# Designing a nanobody against an ArsR family regulator

An arginine stands on a helix of the target, an ArsR family transcriptional regulator from Desulfovibrio, offering a binder both a positive charge and a long stem to lean on. The structures and binding effects described here are computed, not measured, and may be mistaken.

Target sequence: MSFQTVLAEDRRLCILRLLSGSPGREANHYVLKTALQSLGHAVSHDVVKGDLAWLDAQGLVATSDKSDVTVATLRAYGQDVADGVASVPGVKRPMPGE

Starting nanobody: QVQLQESGGGLVQAGGSLRLSCAASGRTISTYNVAWFRQTPGKEREFVAAIKASDGITLYADSVKGRLTISRGNAKNTVSLQMNVLKPDDTAVYYCAALRLYNGRYYFYWGQGTQVTVSS

Here is the predicted structure of the unmutated complex.
């Protein structure tokens, strides 16, 4: 597994956890990019939007696009993955004690 | 819930220094990842610096490396941003933000902001 793949899997778990802690289980990609930087994931807007599209394709989030702003809402399956109850290849599994 | 209040902003000449402080109430901030962001009118908030709860590792935006230092104070409920060699481009409202992982969820809290103005 490549280093870039490991980083992307961790970043996607962070996104699910951020949505889970957000009001309405929802956030736009600007808010997510901001929060990810504080977690050590300094990535472009396009990378964040790409992650959201990927997570949507897996059924983990729902996305809506308006005027170049992507809003993501956490689905029940996405909550299960964030909690470690389910797993999806491409999303890091929560570490024990997290 | 944690409540955050920034202080230490003001007017300073280019090349000068300021020390910003982020004081927390309601909860001990040492268990939070804490970050500083800044915002100028008409722009999105820009990441400045962060300090992680788990290991104390610090992170900096490239534009501020070597000039700004984030630290936890000896008081358990503050995080500080020491700002040296200030430039007019550092003029912004500075926000602290706290992020806590609890039961597999990240909770994100913002302060109210403090203005920093650097005159040439």
């Amino acid at each position: 597994m490549s280093f870039q793949t490991v980083l992307a899997e961790d970043r996607r778990l962070c996104i699910l956890r951020l949505l889970s802690g957000s009001p309405g289980r929802e956030a736009n990609h600007y808010v997510l990019k901001t929060a990810l930087q504080s977690l050590g994931h300094a990535v472009s807007h396009d990378v964040v939007k790409g992650d959201l599209a990927w997570l949507d394709a897996q059924g983990l989030v729902a996305t809506s696009d308006k005027s170049d702003v992507t809003v993501a809402t956490l689905r029940a399956y996405g909550q299960d993955v964030a909690d470690g109850v389910a797993s999806v290849p491409g999303v890091k599994r929560p570490m024990p004690g997290e | 819930q944690v409540q955050l209040q920034e202080s230490g902003g003001g007017l300073v000449q280019a090349g000068g220094s300021l020390r910003l402080s982020c004081a927390a109430s309601g909860r001990t901030i040492s268990t939070y990842n804490v970050a500083w962001f800044r915002q100028t009118p008409g722009k999105e908030r820009e990441f400045v610096a962060a300090i992680k709860a788990s290991d104390g590792i610090t992170l900096y935006a490239d534009s501020v490396k070597g000039r700004l230092t984030i630290s936890r104070g000896n008081a358990k409920n503050t995080v500080s941003l020491q700002m040296n060699v200030l430039k007019p481009d550092d003029t912004a409202v500075y926000y602290c933000a706290a992020l806590r992982l609890y039961n597999g969820r990240y909770y994100f809290y913002w302060g109210q902001g403090t203005q920093v103005t650097v005159s040439s």

Numbering runs sequentially along each chain, without an antibody scheme. Initially, the nanobody's third binding loop, CDR3, lies against target Arg17 and its neighbours, while framework residues meet target Tyr30, Thr34, Gln37 and His45. Every replacement is made in the nanobody and compared with the current lead, the best design so far.

## Variant 1

Problem: Leu59 in CDR2, which grazes target Ser38 and Gly40, changes to Pro. True or false: this variant is predicted to outperform the starting design.

Solution: False, the two roughly tie, and the starting design stays. Proline makes no lasting contact, which suggests that leucine's light touch contributes little.

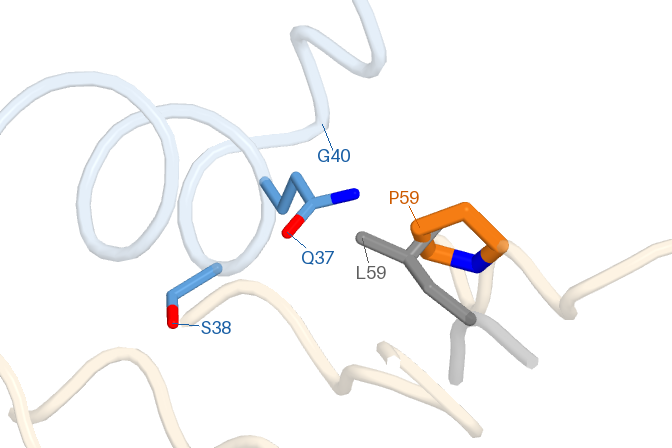
Leu59 to Pro near target Gln37, Ser38 and Gly40, with the old side chain gray, the new one orange and target residues blue. Each close-up shows one of several predicted models, with close polar atoms joined by dashes; the text counts only contacts that most of the models share.

## Variant 2

Problem: In CDR3, Leu101 rests on target Arg17 and Glu98, and Phe108 on target Ala35. How do Leu101 to Trp and Phe108 to Leu look for binding?

Solution: Poor; predicted binding deteriorates. The variant finds no reliable placement on the target. Added bulk at 101 or the lost ring at 108 could be responsible.

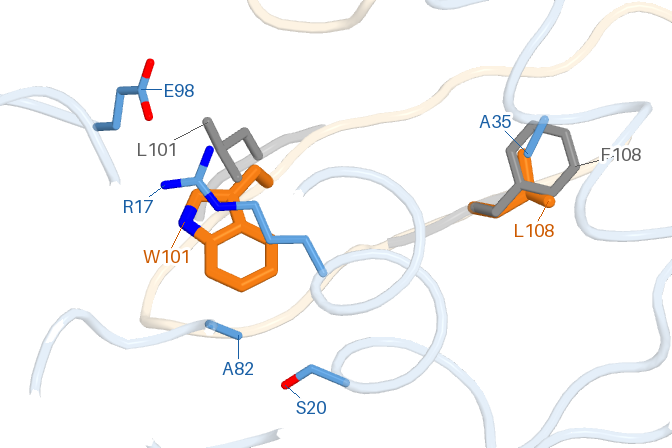
Leu101 to Trp and Phe108 to Leu, overlaid on the earlier pose, near target Arg17, Ala35 and Glu98.

## Variant 3

Problem: Leu59 skims target Ser38 and Gly40, and Asn103 in CDR3 skims target Asp83. If we introduce Leu59 to Arg and Asn103 to Arg, does predicted binding go down?

Solution: No, it goes up, and this becomes the current lead. Arg59 hydrogen-bonds to the backbone of target Gln37 and Ser38, while Arg103 only brushes target Glu98. Arginine suits the exposed carbonyls near a helix end, but either replacement could supply the gain.

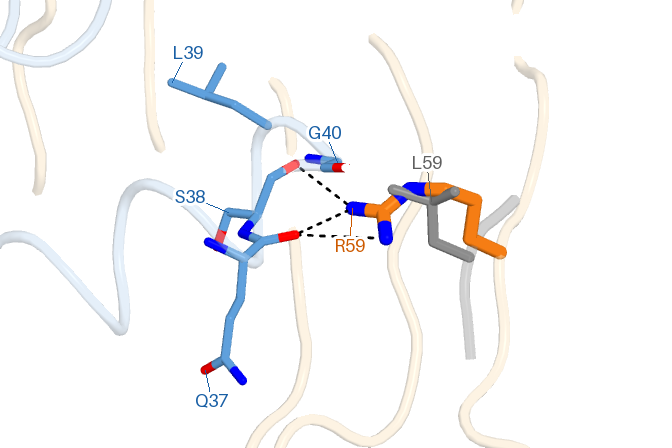
Leu59 to Arg beside target Gln37, Ser38, Leu39 and Gly40.

## Variant 4

Problem: Tyr106 in CDR3 lies against target Cys14, Arg17, Leu18 and Leu39, with a backbone-to-backbone hydrogen bond to Arg17. Phe108 covers target Ala35. True or false: Tyr106 to Leu with Phe108 to Leu is predicted to outperform the current lead.

Solution: False, it underperforms badly, and its position on the target is uncertain. Leucines are hydrophobic too, but may not fill the space of these broad rings.

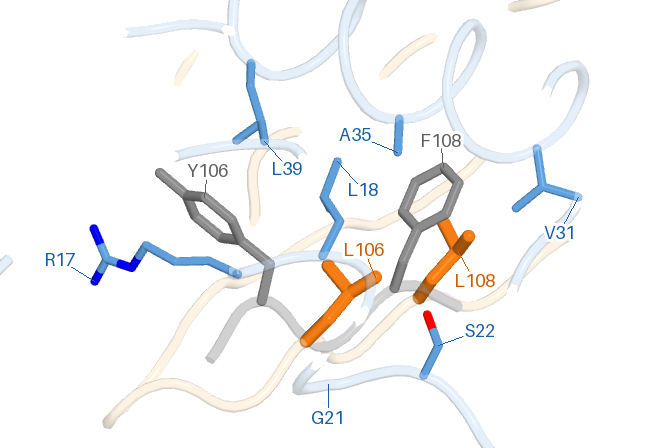
Tyr106 to Leu and Phe108 to Leu near target Arg17, Leu18, Ala35 and Leu39.

## Variant 5

Problem: Arg103 has only a glancing contact with target Glu98. How does Arg103 to Ala look for binding?

Solution: Unfavorable; computed binding weakens. Alanine grazes the same residue, so the contacts do not explain the loss. Longer-range attraction between arginine and the target's nearby acidic residues is one possibility.

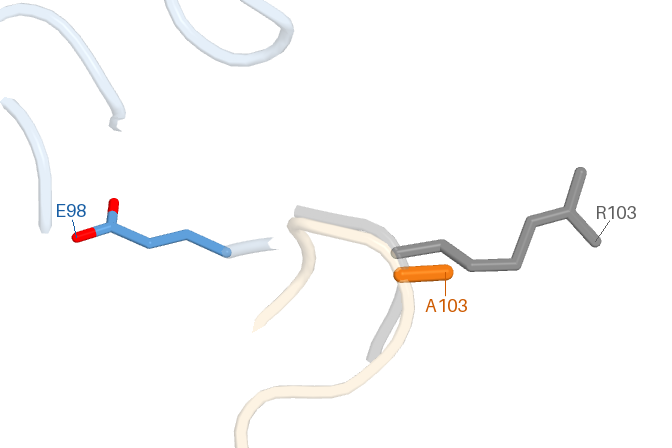
Arg103 to Ala near target Glu98.

## Variant 6

Problem: Arg59 bonds to the backbone of target Gln37 and Ser38, and Tyr106 nestles among target Cys14, Arg17, Leu18 and Leu39. With Arg59 to Leu and Tyr106 to Leu, does predicted binding go down?

Solution: Yes, it drops sharply, and no trustworthy pose emerges. Leu59 is compatible with the starting pose, so suspicion falls mainly on losing Tyr106, although that change is not isolated.

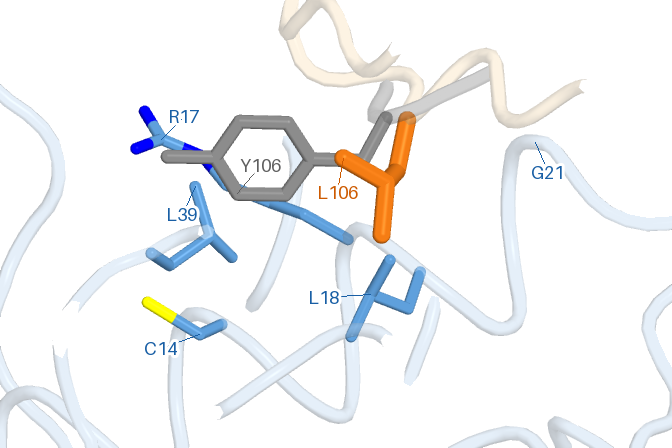
Tyr106 to Leu, overlaid on the earlier pose, among target Cys14, Arg17, Leu18 and Leu39.

## Variant 7

Problem: Arg103 brushes target Glu98, and Phe108 sits on target Ala35. True or false: Arg103 to Tyr with Phe108 to Leu is predicted to outperform the current lead.

Solution: False, it falls far behind, with no dependable docking position. Losing a charge at 103 and a ring at 108 may both hurt.

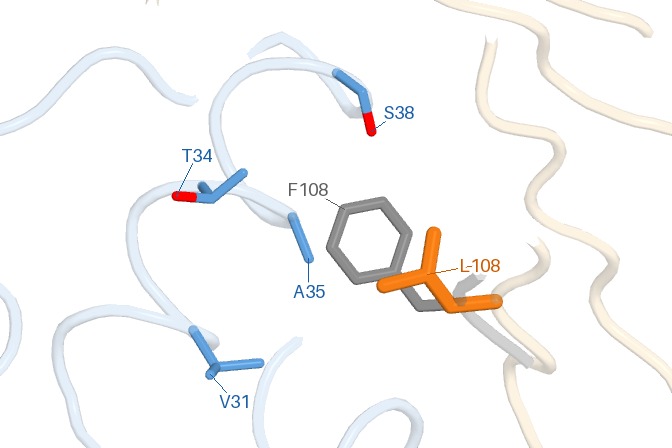
Phe108 to Leu near target Val31, Thr34, Ala35 and Ser38.

## Variant 8

Problem: Phe108 presses on the helix at target Ala35. How does Phe108 to Asp, on its own, look for binding?

Solution: Very poor; modelled binding deteriorates steeply, and the placement becomes unreliable. A short, charged side chain probably cannot cover this nonpolar patch, and burying it would mean stripping away its water.

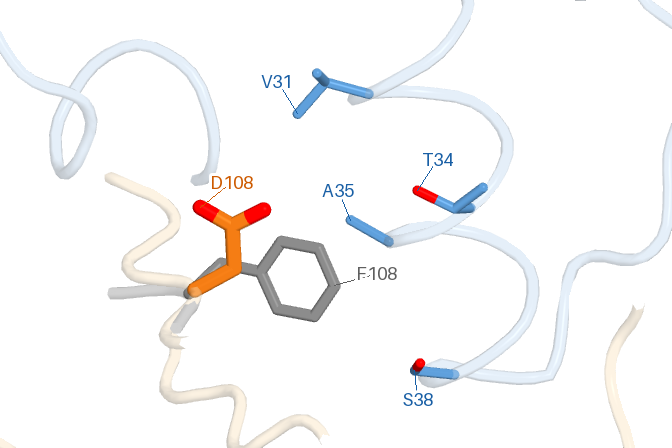
Phe108 to Asp, overlaid on the earlier pose, near target Val31, Thr34, Ala35 and Ser38.

## Variant 9

Problem: The nanobody's own Ala35 lightly touches target Ser38, and Leu101 leans on target Arg17 and Glu98. With Ala35 to Pro and Leu101 to Glu, does predicted binding go down?

Solution: Yes, by a wide margin, leaving no convincing pose. Proline may distort the nanobody's strand, while glutamate may be repelled by target Glu98 despite the neighbouring arginine. Their effects cannot be separated.

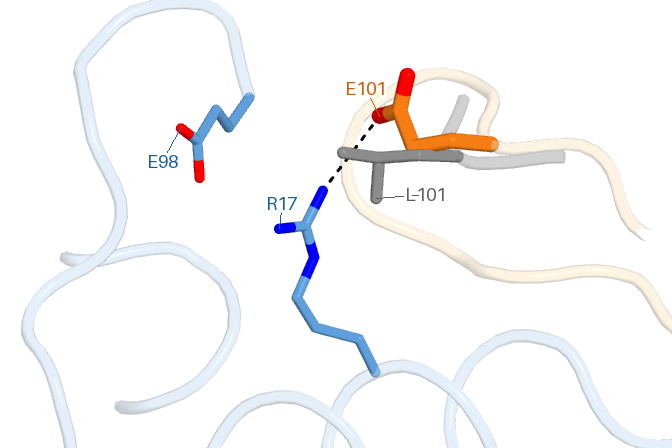
Leu101 to Glu near target Arg17 and Glu98.

## Variant 10

Problem: In CDR3, Tyr102 has no persistent target contact, and Gly104 skims target Arg17, Ala82 and Glu98. True or false: Tyr102 to Val with Gly104 to Arg is predicted to outperform the current lead.

Solution: True, by a large margin, and it takes over as lead. Arg104 lies against target Arg17, Asp83 and Glu98 and hydrogen-bonds to the backbone of target Asp83, Met95 and Glu98. Val102 makes no steady contact, and Leu101 loses its packing.

The new bonds and acidic neighbours plausibly offset the like charge of target Arg17, though Val102 could also help by shaping the loop.

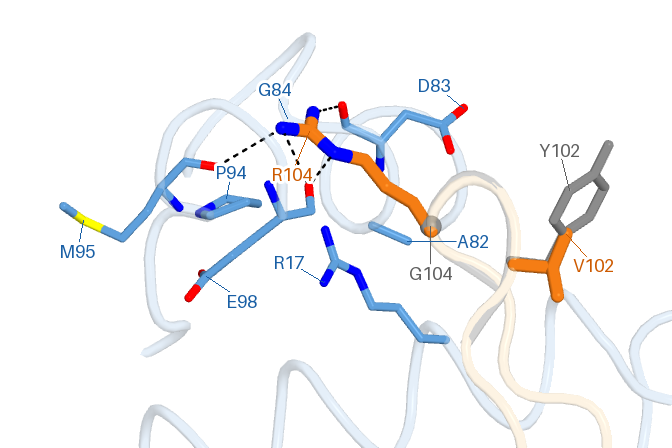
Gly104 to Arg and Tyr102 to Val, with target Arg17, Asp83, Met95 and Glu98.

## Variant 11

Problem: Phe108 now covers both Thr34 and Ala35 of the target. How does Phe108 to Ser look for binding?

Solution: Bad; predicted binding falls a long way. Serine makes no stable contact. Although Leu99 gains target Leu18, Arg59 loses its bond to target Ser38 and Arg104 its bond to target Met95. The ring seems to steady the wider interface.

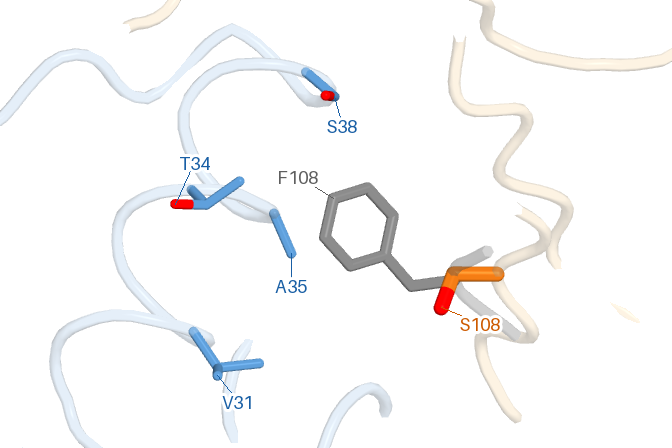
Phe108 to Ser near target Val31, Thr34, Ala35 and Ser38.

## Variant 12

Problem: Arg59 bonds to the target backbone at Gln37 and Ser38, and Arg104 at Asp83, Met95 and Glu98. With Arg59 to Leu and Arg104 to Gly, does predicted binding go down?

Solution: Yes, it drops heavily. Both positions keep only faint contacts, and Leu101's return to target Arg17 does not compensate. Losing hydrogen bonds in both regions is the likely cause.

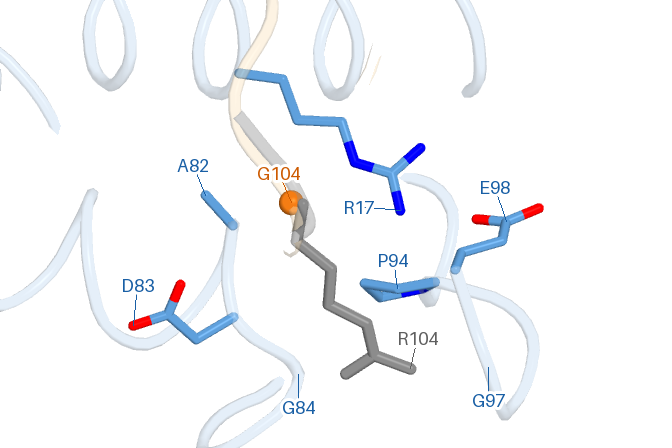
Arg104 to Gly near target Arg17, Ala82, Asp83 and Glu98.

## Variant 13

Problem: Leu99 in CDR3 rests against target Leu39. True or false: Leu99 to Ile is predicted to outperform the current lead.

Solution: True, and it becomes the new lead. Isoleucine touches the same leucine, and Arg104 actually loses its bond to the backbone of target Glu98, so the contacts leave the gain unexplained. Branching closer to the backbone may improve the fit or steady the loop.

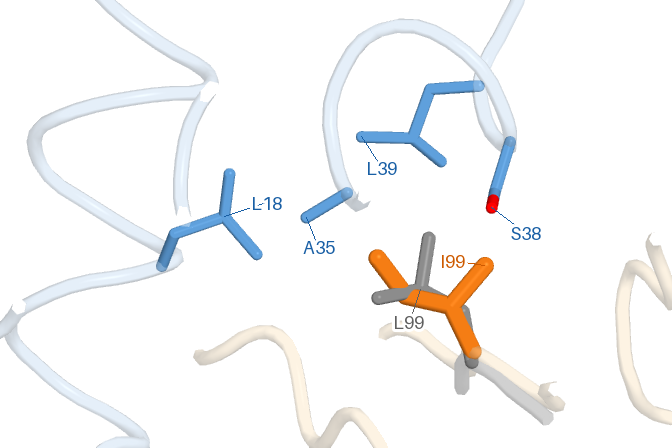
Leu99 to Ile near target Leu18, Ala35, Ser38 and Leu39.

## Variant 14

Problem: Arg104 lies against target Arg17, Asp83, Pro94 and Glu98, bonding to the backbone of Asp83 and Met95. Phe108 covers target Thr34 and Ala35. How do Arg104 to Lys and Phe108 to Trp look for binding?

Solution: Poor; computed binding declines. Lysine keeps the bond to target Asp83 but misses Met95 and Pro94. Tryptophan keeps target Ala35 and trades Thr34 for Leu18 and Val31. Lysine may bridge less well than arginine's forked tip, or the larger ring may fit awkwardly.

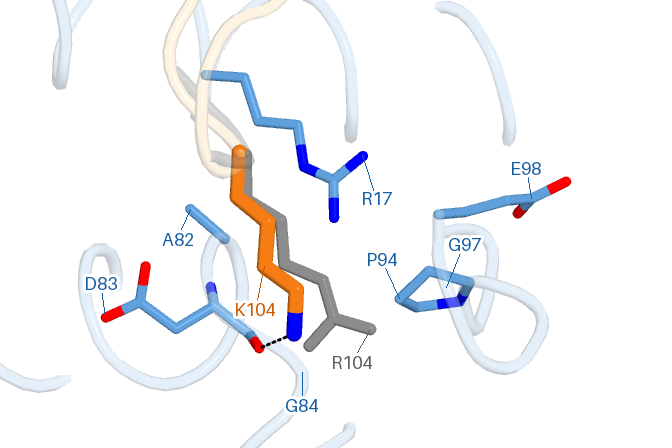
Arg104 to Lys near target Arg17, Asp83, Pro94 and Glu98.

## Variant 15

Problem: Arg104 spans the target backbone between Asp83 and Met95, close to target Arg17. If we introduce Arg104 to Gly alone, does predicted binding go down?

Solution: Yes, it drops. Glycine merely grazes target Arg17 and Glu98, while Leu101 regains Arg17. This isolates a contribution from Arg104, whose bonds and packing apparently outweigh any repulsion.

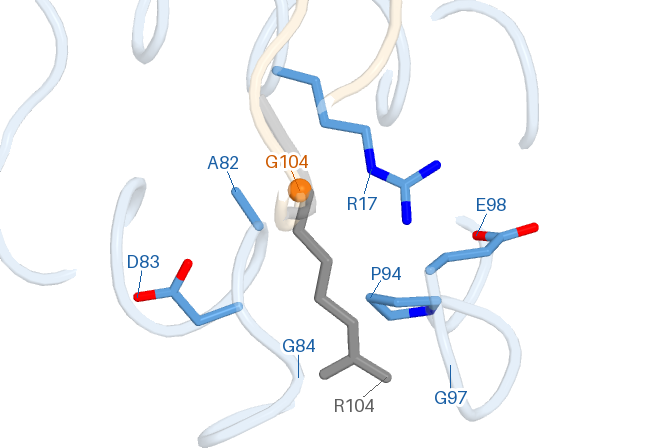
Arg104 to Gly beside target Arg17, Asp83, Pro94 and Glu98.

## Variant 16

Problem: Ile99 contacts target Leu39, and Leu101 now contacts target Glu98. True or false: Ile99 to Arg with Leu101 to Asn is predicted to outperform the current lead.

Solution: False, it underperforms severely. Arg99 still reaches target Leu39, but Asn101 holds no contact. Phe47, Arg104 and Tyr106 gain hydrogen bonds, while packing is lost at target Thr34, Ser38 and Gly40. Charge beside a hydrophobic patch may be costly, though Asn101 could share the blame.

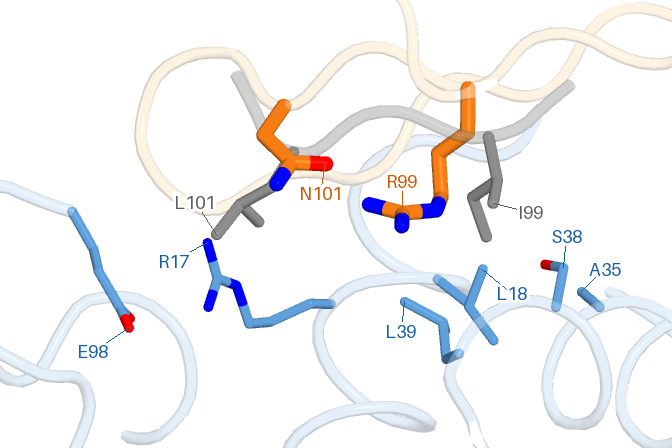
Ile99 to Arg and Leu101 to Asn near target Arg17, Leu18, Leu39 and Glu98.

## Variant 17

Problem: Arg59 bonds to the backbone of target Gln37 and Ser38 and rests on target Gly40. How does Arg59 to Tyr look for binding?

Solution: Unremarkable, with predicted binding about unchanged, so the lead keeps arginine. Tyrosine only skims target Gly40, but the nanobody's Asn33 gains a bond to the backbone of target Ser38, and Arg104 to that of Glu98. These may compensate, making Arg59's bonds replaceable.

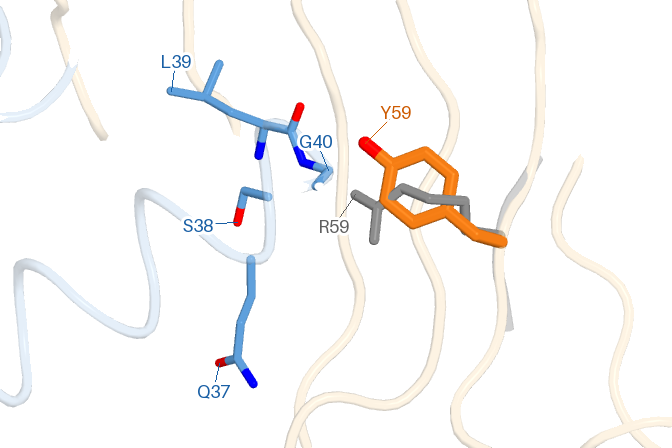
Arg59 to Tyr beside target Gln37, Ser38, Leu39 and Gly40.

## Variant 18

Problem: Arg59 meets target Gln37, Ser38 and Gly40, and Phe108 meets target Thr34 and Ala35. With Arg59 to Leu and Phe108 to Leu, does predicted binding go down?

Solution: Yes, steeply. Leu59 just brushes target Gly40, Leu108 keeps only target Ala35, and Arg104 slips off target Pro94. Asn33 and Arg104 gain the same bonds as in variant 17. Since that variant tolerates losing Arg59, the missing ring at 108 is the likelier cause.

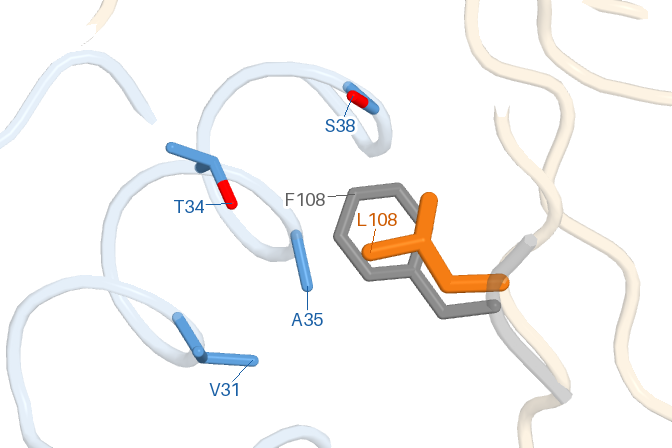
Phe108 to Leu beside target Val31, Thr34, Ala35 and Ser38.

## Variant 19

Problem: Tyr106 sits among target Cys14, Arg17, Leu18 and Leu39, and Tyr107 lies on target Gly21. True or false: Tyr106 to Thr with Tyr107 to Leu is predicted to outperform the current lead.

Solution: False, it does far worse and has no credible pose. Threonine probably leaves space unfilled, and leucine lacks a flat face to lay over glycine. Neither replacement is tested alone.

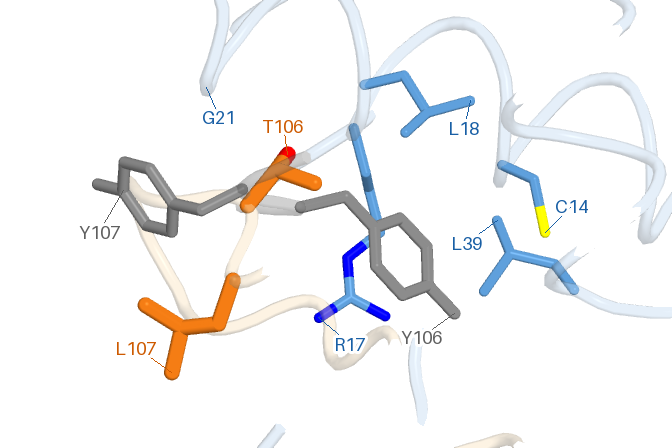
Tyr106 to Thr and Tyr107 to Leu near target Cys14, Arg17, Leu18, Gly21 and Leu39.

## The resulting design

Variant 13 is the best overall, with a confidently modelled interface and far better predicted binding than the start. It carries Leu59 to Arg, Leu99 to Ile, Tyr102 to Val, Asn103 to Arg and Gly104 to Arg.

Final sequence: QVQLQESGGGLVQAGGSLRLSCAASGRTISTYNVAWFRQTPGKEREFVAAIKASDGITRYADSVKGRLTISRGNAKNTVSLQMNVLKPDDTAVYYCAAIRLVRRRYYFYWGQGTQVTVSS

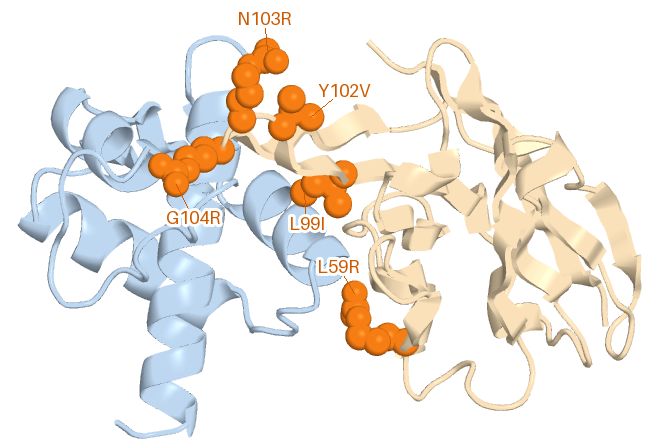
The final complex, with the target pale blue, the nanobody pale orange and side chains that differ from the start as orange spheres.

## What this target wants from a binder

The predictions favor an aromatic core in CDR3. Phe108 covers target Thr34 and Ala35, and Tyr106 sits among target Cys14, Arg17, Leu18 and Leu39. The evidence is firmest for Phe108, since Tyr106 is only ever replaced alongside another residue. Beside them, isoleucine at 99 is preferred to leucine against target Leu39.

Around this core, the predictions favor arginine at 104, reaching the backbone of target Asp83 and Met95 despite nearby Arg17, and arginine over alanine at 103. At 59, arginine and tyrosine serve about equally. The nanobody's Phe37, Glu44, Phe47, Arg105 and Trp110 also contact the target, but their preferences are untested.

The clearest things to avoid are small polar or acidic side chains at 108 and glycine at 104. Paired replacements also argue, less directly, against shrinking Tyr106 or Tyr107, putting leucine at 108, charge at 99 or proline at 35, and exchanging Leu101 for a bulky or polar residue.